# Substitutions in a nanobody designed against an ArnR1-like winged helix protein

The target was the ArnR1-like winged helix-turn-helix domain-containing protein from Methanobrevibacter arboriphilus.

Target sequence: MDIKKDFHNEISFIKAGKYRSLIISDINDKFKTPTEISKSLKIPMRETSRALKELKDHDILEVLDETVKKGRLYKLTPKGFEILKILKNNKYF

Starting nanobody, numbered sequentially along the chain: EVQLVESGGGTVQPGGSLRLSCEVSGTGFIPYRWGWDRQAPGKQRELVATIRTSGITDYADSVKGRFAISRDKDKNTVYLEMNNLKPEDTAVYYCDVESYNRETRVASRSWGQGTQVTVSS

Structure prediction before any mutation:
């Protein structure tokens, strides 16, 4: 039974980045563009875009429409939601 | 508004195959997750299969290896290929789409009216 996934590698990955946990928490159950995230967290666009790409590459985030170049909407994947729950339950925020 | 038109249901013998189709239409929305649910008489609706924009699929354990979900992006259509059908697969099958409305900034989930699949001798 795979009811308790620990995601050790993913949690280490998120903690290794300066903004990764903040971005996951800011998106939560919403749909946000890089500009919206950058403004909400007061993170420079360059750093925001880098973190979003890294989180997407790890299947923590996904883009609603892969053909869009500007104003891409990001959401948490199911994996991303599970990780956010673990981080909140363990008070990593 | 999202509109969903299902087709392909019918009656087959055990071991048979069916291919369900769902054409997704409408304006002002961005679909990002497609799926099929089913509901047998007296039972709860259950998720059968999903496909995400990335192409990643997921299946209920009861249908793994027998059912395959796919989409044709050009036709805005999602399919469910059902093979080796069993009597317990008898149900109304619903096309299931999650979409985002850019104007209202709200996501919603929509189902079609359903198509009957009956597996009996």
């Amino acid at each position: 039974m795979d009811i308790k996934k620990d995601f050790h590698n993913e949690i280490s990955f998120i903690k290794a980045g300066k903004y990764r946990s903040l971005i996951i928490s800011d998106i939560n159950d919403k749909f946000k563009t890089p500009t919206e995230i950058s403004k909400s967290l007061k993170i420079p666009m360059r750093e925001t875009s880098r973190a979003l790409k890294e989180l997407k590459d790890h299947d923590i985030l996904e883009v609603l429409d892969e053909t869009v170049k500007k104003g891409r909407l990001y959401k948490l994947t199911p994996k991303g939601f599970e990780i956010l729950k673990i981080l909140k339950n363990n008070k990593y925020f | 508004e999202v509109q969903l038109v299902e087709s392909g249901g019918g009656t087959v013998q055990p071991g048979g195959s069916l291919r369900l189709s769902c054409e997704v239409s409408g304006t002002g929305f961005i679909p990002y997750r497609w799926g099929w649910d089913r509901q047998a008489p007296g039972k709860q609706r259950e998720l059968v299969a999903t496909i995400r924009t990335s192409g990643i699929t997921d299946y209920a354990d009861s249908v793994k290896g027998r059912f395959a979900i796919s989409r044709d992006k050009d036709k805005n259509t999602v399919y469910l290929e059902m093979n080796n059908l069993k009597p317990e697969d008898t149900a109304v099958y619903y096309c299931d789409v999650e979409s985002y409305n850019r104007e209202t900034r709200v996501a919603s989930r929509s189902w079609g009216q359903g198509t009957q699949v009956t597996v009996s001798s």

Nothing was measured at the bench: every structure and every effect described here was predicted by computation.

## Mutant 1

Tyrosine 100 to glutamate replaced a nanobody CDR3 ring that lay against the target's Phe31, Leu64 and Leu73. The result was a large predicted loss, and the starting design remained the parent sequence. The mutant could not be placed reliably on the target, probably because a charged carboxylate suited this hydrophobic patch poorly.

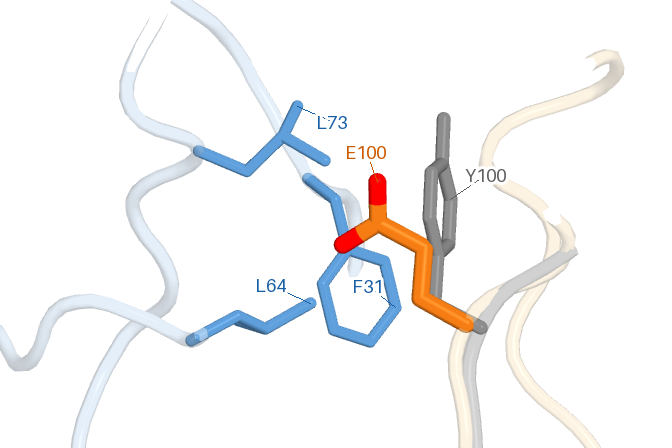
Tyrosine 100 to glutamate, overlaid on the parent pose, with the old side chain gray, the new one orange and target Phe31, Leu64 and Leu73 blue. The close-ups each come from a single predicted structure, whose polar contacts are dashed; only those that persist from model to model count as bonds in the text.

## Mutant 2

In CDR1, arginine 33 to histidine changed a residue that formed a salt bridge with target Glu62 but also sat near the positive charge of target Lys75. The substitution was expected to enhance affinity, and it entered the parent sequence. His33 hydrogen-bonded to Glu62 and rested against it. A largely neutral imidazole presumably satisfied the carboxylate without repelling the lysine.

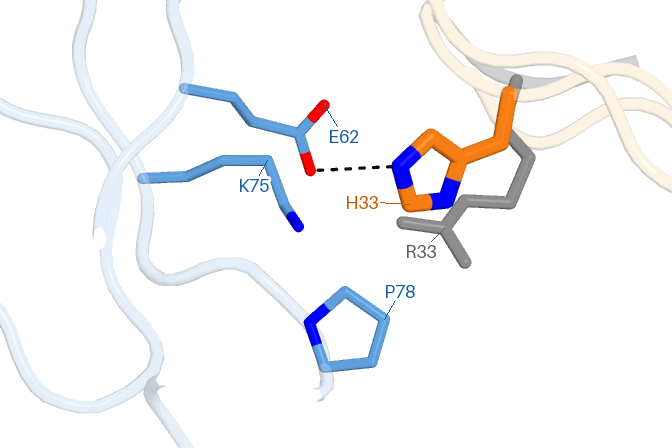
Arginine 33 to histidine, beside target Glu62, Lys75 and Pro78.

## Mutant 3

Aspartate 58 to asparagine neutralized a CDR2 residue that hydrogen-bonded to the backbone of target Met1. Predicted affinity was essentially unchanged, and the parent sequence was kept. Asn58 made no persistent contact, suggesting that the bond to the target's amino terminus was worth little.

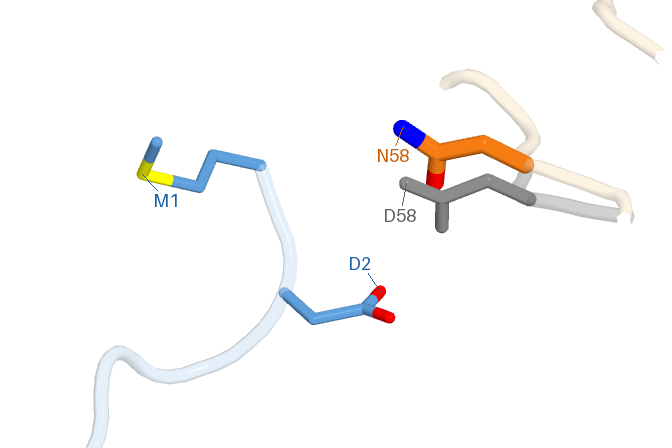
Aspartate 58 to asparagine, with target Met1 and Asp2.

## Mutant 4

Histidine 33 to leucine was paired with arginine 109 to lysine in CDR3. His33 had hydrogen-bonded to target Glu62, whereas Arg109 had no regular partner on the target. The pair was expected to hurt and was dropped. Neither new residue engaged the target. Leucine's inability to bond to Glu62 was the likelier cause, although the substitutions were not tested separately.

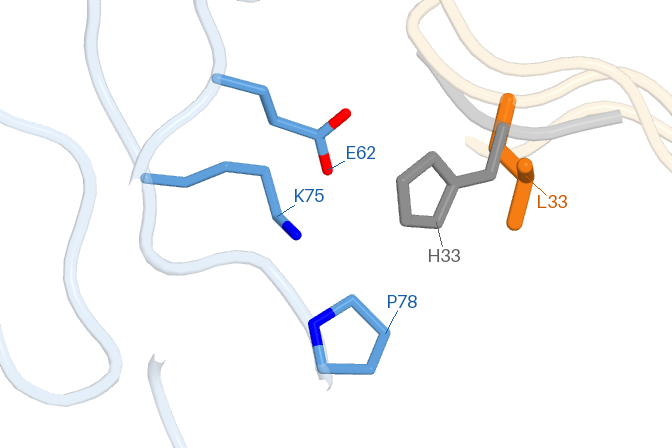
Histidine 33 to leucine, with target Glu62, Lys75 and Pro78.

## Mutant 5

Aspartate 58 to threonine again altered the nanobody residue that bonded to the backbone of target Met1. The prediction was neutral, so Asp58 stayed. Thr58 had no lasting contact, while nanobody Arg52 settled against target Thr77. As with asparagine, the bond to Met1 appeared dispensable.

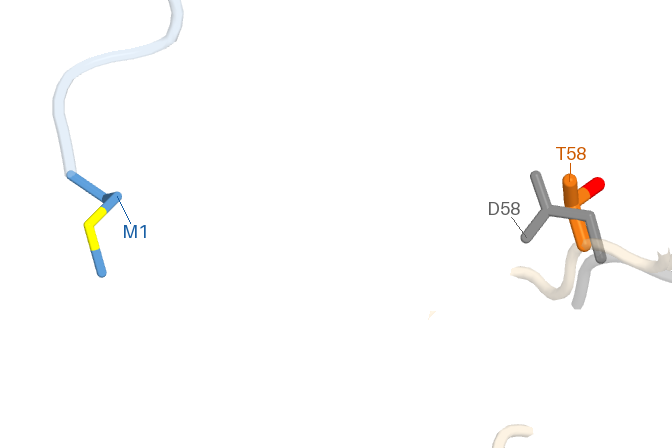
Aspartate 58 to threonine, with target Met1.

## Mutant 6

Tyrosine 32 to histidine shrank a CDR1 ring nestled against the target's Phe31, Leu64 and Lys75. This was expected to reduce affinity, and tyrosine was retained. His32 still touched Leu64 and Lys75 but no longer reached Phe31. The smaller, more polar ring probably covered the hydrophobic surface less well.

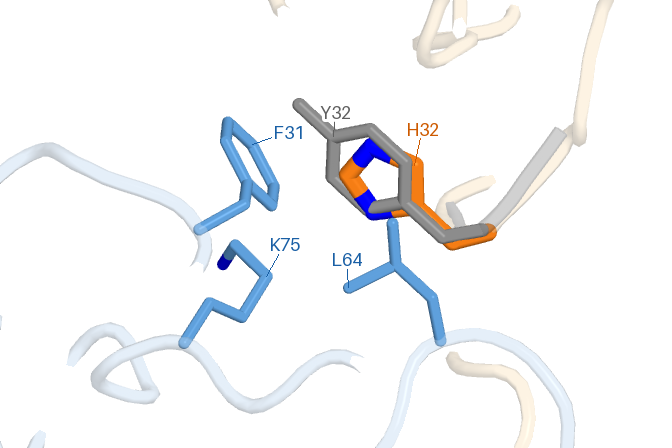
Tyrosine 32 to histidine, with target Phe31, Leu64 and Lys75.

## Mutant 7

Serine 54 to glycine removed a CDR2 side chain that only grazed target Glu66. It made no appreciable difference to predicted affinity and was not adopted. Gly54 lost that contact, but nanobody Arg52 met target Thr77, and nanobody Thr53 hydrogen-bonded to the backbone of target Leu64. Serine had apparently contributed little, and the neighboring adjustments brought no net benefit.

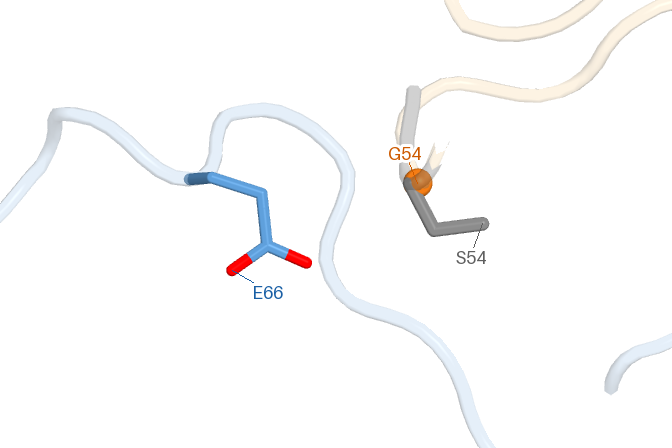
Serine 54 to glycine, near target Glu66.

## Mutant 8

Tyrosine 32 to methionine and histidine 33 to tyrosine changed adjacent CDR1 residues. The first had lain against target Phe31, Leu64 and Lys75, and the second had bonded to target Glu62. A large predicted loss left the parent sequence in place. No dependable binding geometry emerged. Losing the ring at 32 or crowding position 33 could have been responsible, but the effects could not be separated.

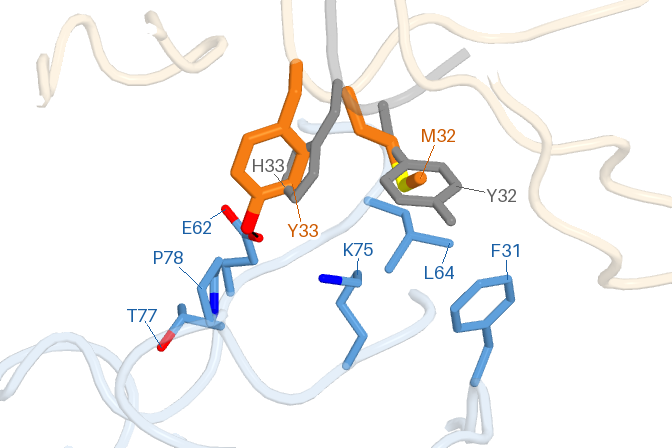
Tyrosine 32 to methionine and histidine 33 to tyrosine, with target residues including Phe31, Glu62, Leu64 and Lys75.

## Mutant 9

Threonine 53 to proline was combined with serine 54 to arginine in CDR2. Thr53 had hydrogen-bonded to the backbone of target Val63, and Ser54 had brushed target Glu66. Together they gave a predicted gain, and both joined His33 in the parent sequence.

Pro53 sat against target Leu64. Arg54 lay along target Lys56 and Glu66 and hydrogen-bonded to the Lys56 backbone, despite approaching that lysine's positive charge. Nanobody Arg52 also picked up target Thr77. Broader packing plausibly outweighed the lost bond and the repulsion, though neither substitution could be credited alone.

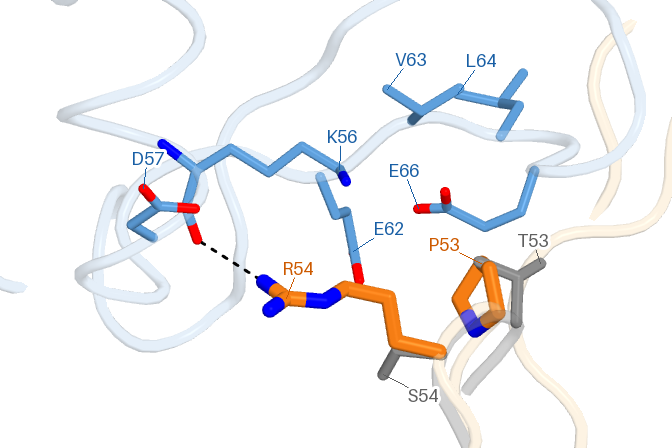
Threonine 53 to proline and serine 54 to arginine, with target residues including Lys56, Val63, Leu64 and Glu66.

## Mutant 10

Arginine 52 to leucine came with proline 53 to methionine. Arg52 had formed salt bridges with target Asp59 and Glu62 and leaned on target Thr77 and Pro78, while Pro53 touched target Leu64. The combination was expected to reduce affinity sharply and was discarded. Leu52 kept only Pro78, Met53 still met Leu64, and nanobody Arg54 came away from target Glu66. The missing salt bridges were the most obvious explanation, but removing proline may also have loosened the loop.

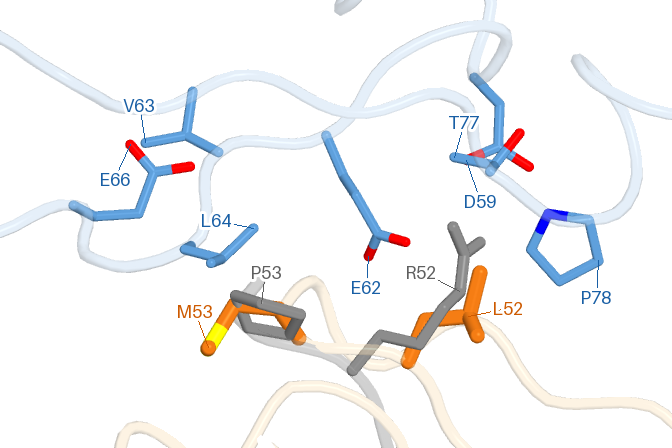
Arginine 52 to leucine and proline 53 to methionine, with target residues including Asp59, Glu62, Leu64 and Pro78.

## Mutant 11

Arginine 54 to tyrosine replaced the CDR2 residue that spanned target Lys56 and Glu66 and bonded to the Lys56 backbone. This was a predicted loss, so arginine stayed. Tyr54 preserved the packing without the hydrogen bond, and nanobody Lys73 gained a salt bridge to Glu66. That evidently did not compensate, perhaps because the site preferred a flexible, positive side chain to a rigid ring.

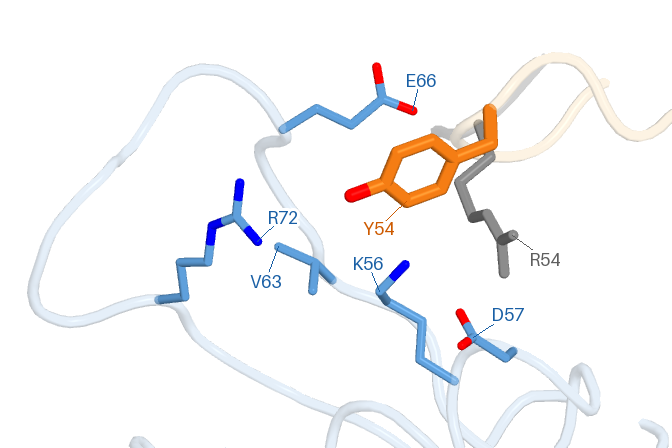
Arginine 54 to tyrosine, with target residues including Lys56, Asp57 and Glu66.

## Mutant 12

Tyrosine 100 to lysine and arginine 105 to serine both fell in CDR3. Tyr100 had covered target Phe31, Leu64 and Leu73, and Arg105 had formed a salt bridge with target Glu36. The mutant was expected to hurt badly and went no further. Its position on the target was too uncertain to assign contacts. A charge at 100 probably disrupted the hydrophobic patch again, although removing the salt bridge may have added to the damage.

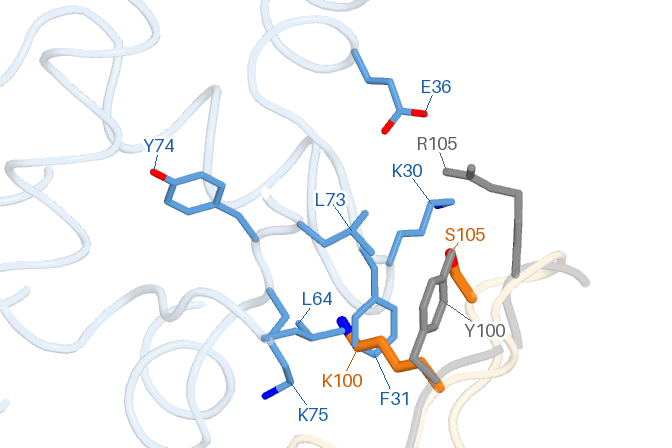
Tyrosine 100 to lysine and arginine 105 to serine, overlaid on the parent pose, with target residues including Phe31, Glu36, Leu64 and Leu73.

## Mutant 13

Tyrosine 32 to tryptophan and alanine 107 to glutamate enlarged nanobody residues that both touched target Phe31, with Tyr32 also contacting target Leu64 and Lys75. The predicted loss was large, and neither was kept.

Trp32 retained Leu64 and Lys75 but left Phe31, against which Glu107 now lay. Nanobody Arg105 gained contact with target Leu73, but in CDR1, Ile30 lost target Leu64, and His33 lost its bond to target Glu62 and a contact it had by then made with target Pro78. The bulkier ring may have displaced CDR1, and a carboxylate beside Phe31 may have carried its own cost.

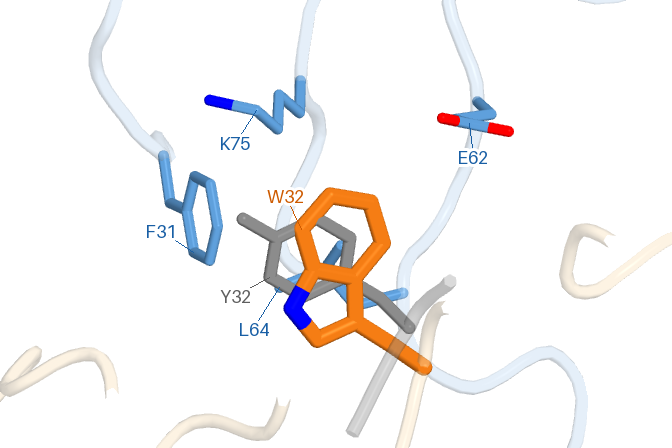
Tyrosine 32 to tryptophan, with target Phe31, Glu62, Leu64 and Lys75.

## Mutant 14

Arginine 102 to tyrosine and arginine 105 to tryptophan put aromatic rings into CDR3. Arg102 had bonded to the backbone of target Gly71 and rested on target Leu73, while Arg105 paired with target Glu36. Affinity was expected to fall steeply, and the parent sequence stood. Neither ring found a stable contact, so the mutant seemingly surrendered the arginines' interactions for nothing. Which mattered more was unresolved.

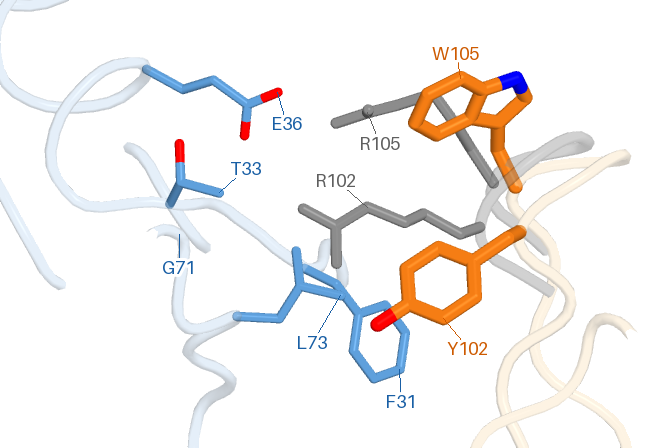
Arginine 102 to tyrosine and arginine 105 to tryptophan, with target residues including Glu36, Gly71 and Leu73.

## Mutant 15

Arginine 54 to lysine conserved the charge of the residue that lay along target Lys56 and Glu66 and bonded to the Lys56 backbone. Predicted affinity held about level, and Arg54 remained. Lys54 touched Glu66 and stayed near the charge of Lys56, but neither packed against that lysine nor bonded to it. The hydrogen bond therefore looked dispensable, and the predicted loss with tyrosine more likely reflected charge or shape.

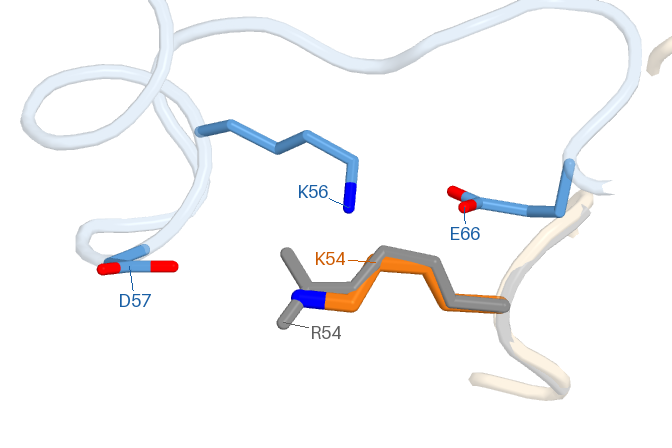
Arginine 54 to lysine, with target Lys56, Asp57 and Glu66.

## Mutant 16

Isoleucine 30 to tyrosine was made together with proline 31 to alanine in CDR1. Ile30 had packed against target Leu64, which Pro31 only skimmed. The pair was expected to reduce affinity and was set aside. Tyr30 left Leu64 for a glancing contact with target Asp65, while Ala31 skimmed Leu64 as proline had. Lost packing at 30 was a plausible cause, as was a more flexible loop.

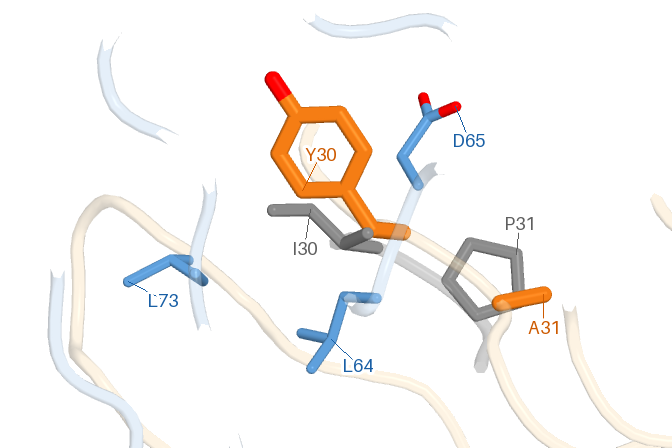
Isoleucine 30 to tyrosine and proline 31 to alanine, with target Leu64, Asp65 and Leu73.

## Mutant 17

Isoleucine 30 to phenylalanine changed the same neighbor of target Leu64, this time alone. It gave a predicted loss, and isoleucine was retained. Phe30 contacted target Asp65 as well as Leu64, so the contacts did not readily explain the result. A branched aliphatic side chain may simply have fitted better than a ring.

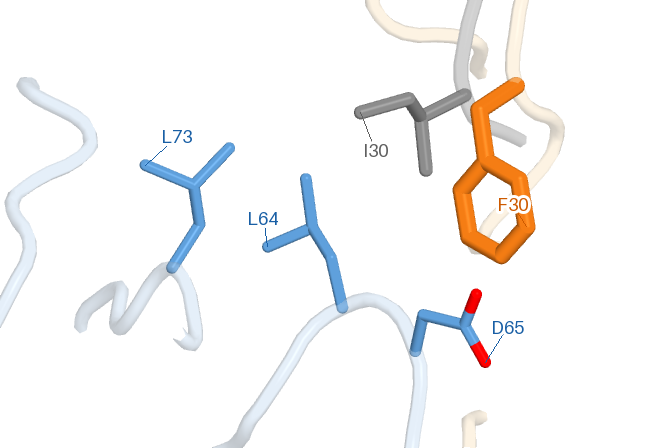
Isoleucine 30 to phenylalanine, with target Leu64, Asp65 and Leu73.

## Mutant 18

Proline 53 to asparagine and arginine 54 to asparagine replaced the CDR2 residues that lay against target Leu64 and against target Lys56 and Glu66, respectively. This was expected to hurt, and the parent sequence was unchanged. Asn53 hydrogen-bonded to the backbone of target Val63 and Leu64, Asn54 scarcely reached target Asp59 and Glu66, and nanobody Arg52 lost target Thr77. The new bonds apparently could not make up for the lost packing and charge.

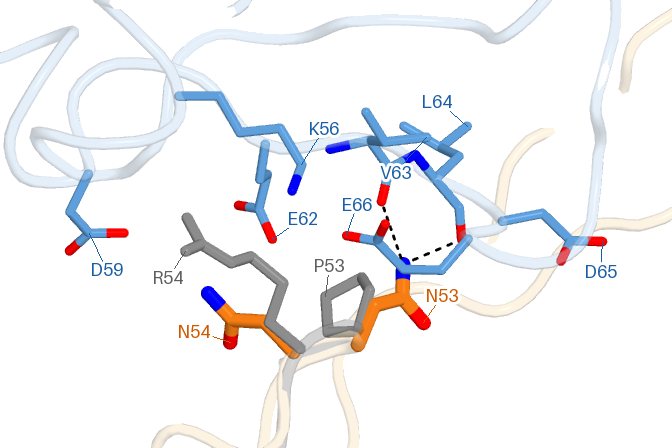
Proline 53 to asparagine and arginine 54 to asparagine, with target residues including Lys56, Asp59, Val63, Leu64 and Glu66.

## Mutant 19

Histidine 33 to aspartate accompanied alanine 107 to phenylalanine. His33 had bonded to target Glu62 and touched target Pro78, and Ala107 had sat against target Phe31. The outcome was a large predicted loss, and neither substitution was carried forward. The complex could not be modelled with confidence. Repulsion between Asp33 and Glu62, crowding at Phe31, or both could have accounted for it.

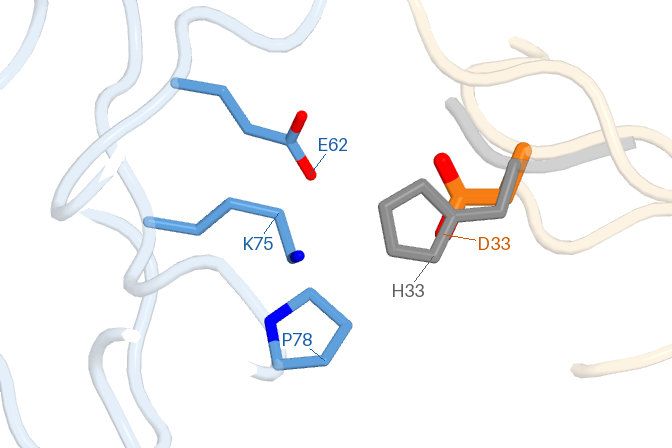
Histidine 33 to aspartate, with target Glu62, Lys75 and Pro78.

## The final design and the target's preferences

The best design carried arginine 33 to histidine, threonine 53 to proline and serine 54 to arginine. It represented a large predicted gain over the starting nanobody, with an interface modelled at moderate confidence.

Final sequence: EVQLVESGGGTVQPGGSLRLSCEVSGTGFIPYHWGWDRQAPGKQRELVATIRPRGITDYADSVKGRFAISRDKDKNTVYLEMNNLKPEDTAVYYCDVESYNRETRVASRSWGQGTQVTVSS

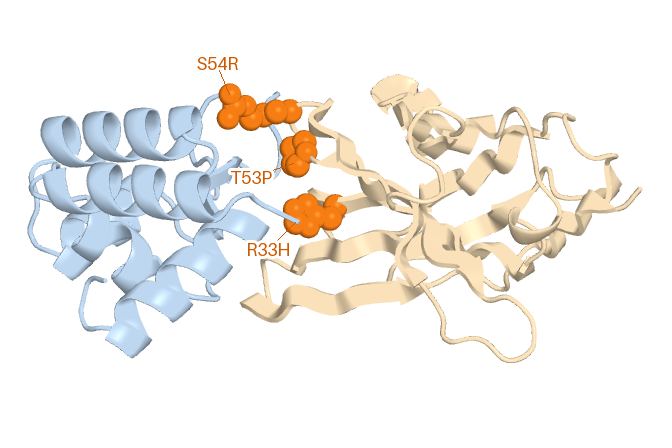
The whole final complex, with the target pale blue, the nanobody pale orange and the side chains that differ from the start as orange spheres.

The predictions favored a binder that covered the target's hydrophobic Phe31, Leu64 and Leu73 with well-fitted side chains: tyrosines at 32 and 100, isoleucine at 30, proline at 53 and a small alanine at 107. Around that patch, they favored Arg52 for target Asp59 and Glu62, Arg105 for target Glu36, and Arg102 for the backbone of target Gly71. The evidence for positions 52, 53, 102, 105 and 107 came only from paired substitutions, so their individual roles remained inferences.

Nanobody position 33, near target Glu62 and Lys75, did best with a compact, largely neutral hydrogen-bonding residue. Position 54 suited a long, positive side chain, either arginine or lysine, while position 58 tolerated both replacements tried. The predictions argued against a charge at 100, aromatic rings at 30 or 54, and a smaller ring at 32. Less directly, they also warned against extra bulk at 32 or 107 and against removing the arginines that met the target's acidic residues.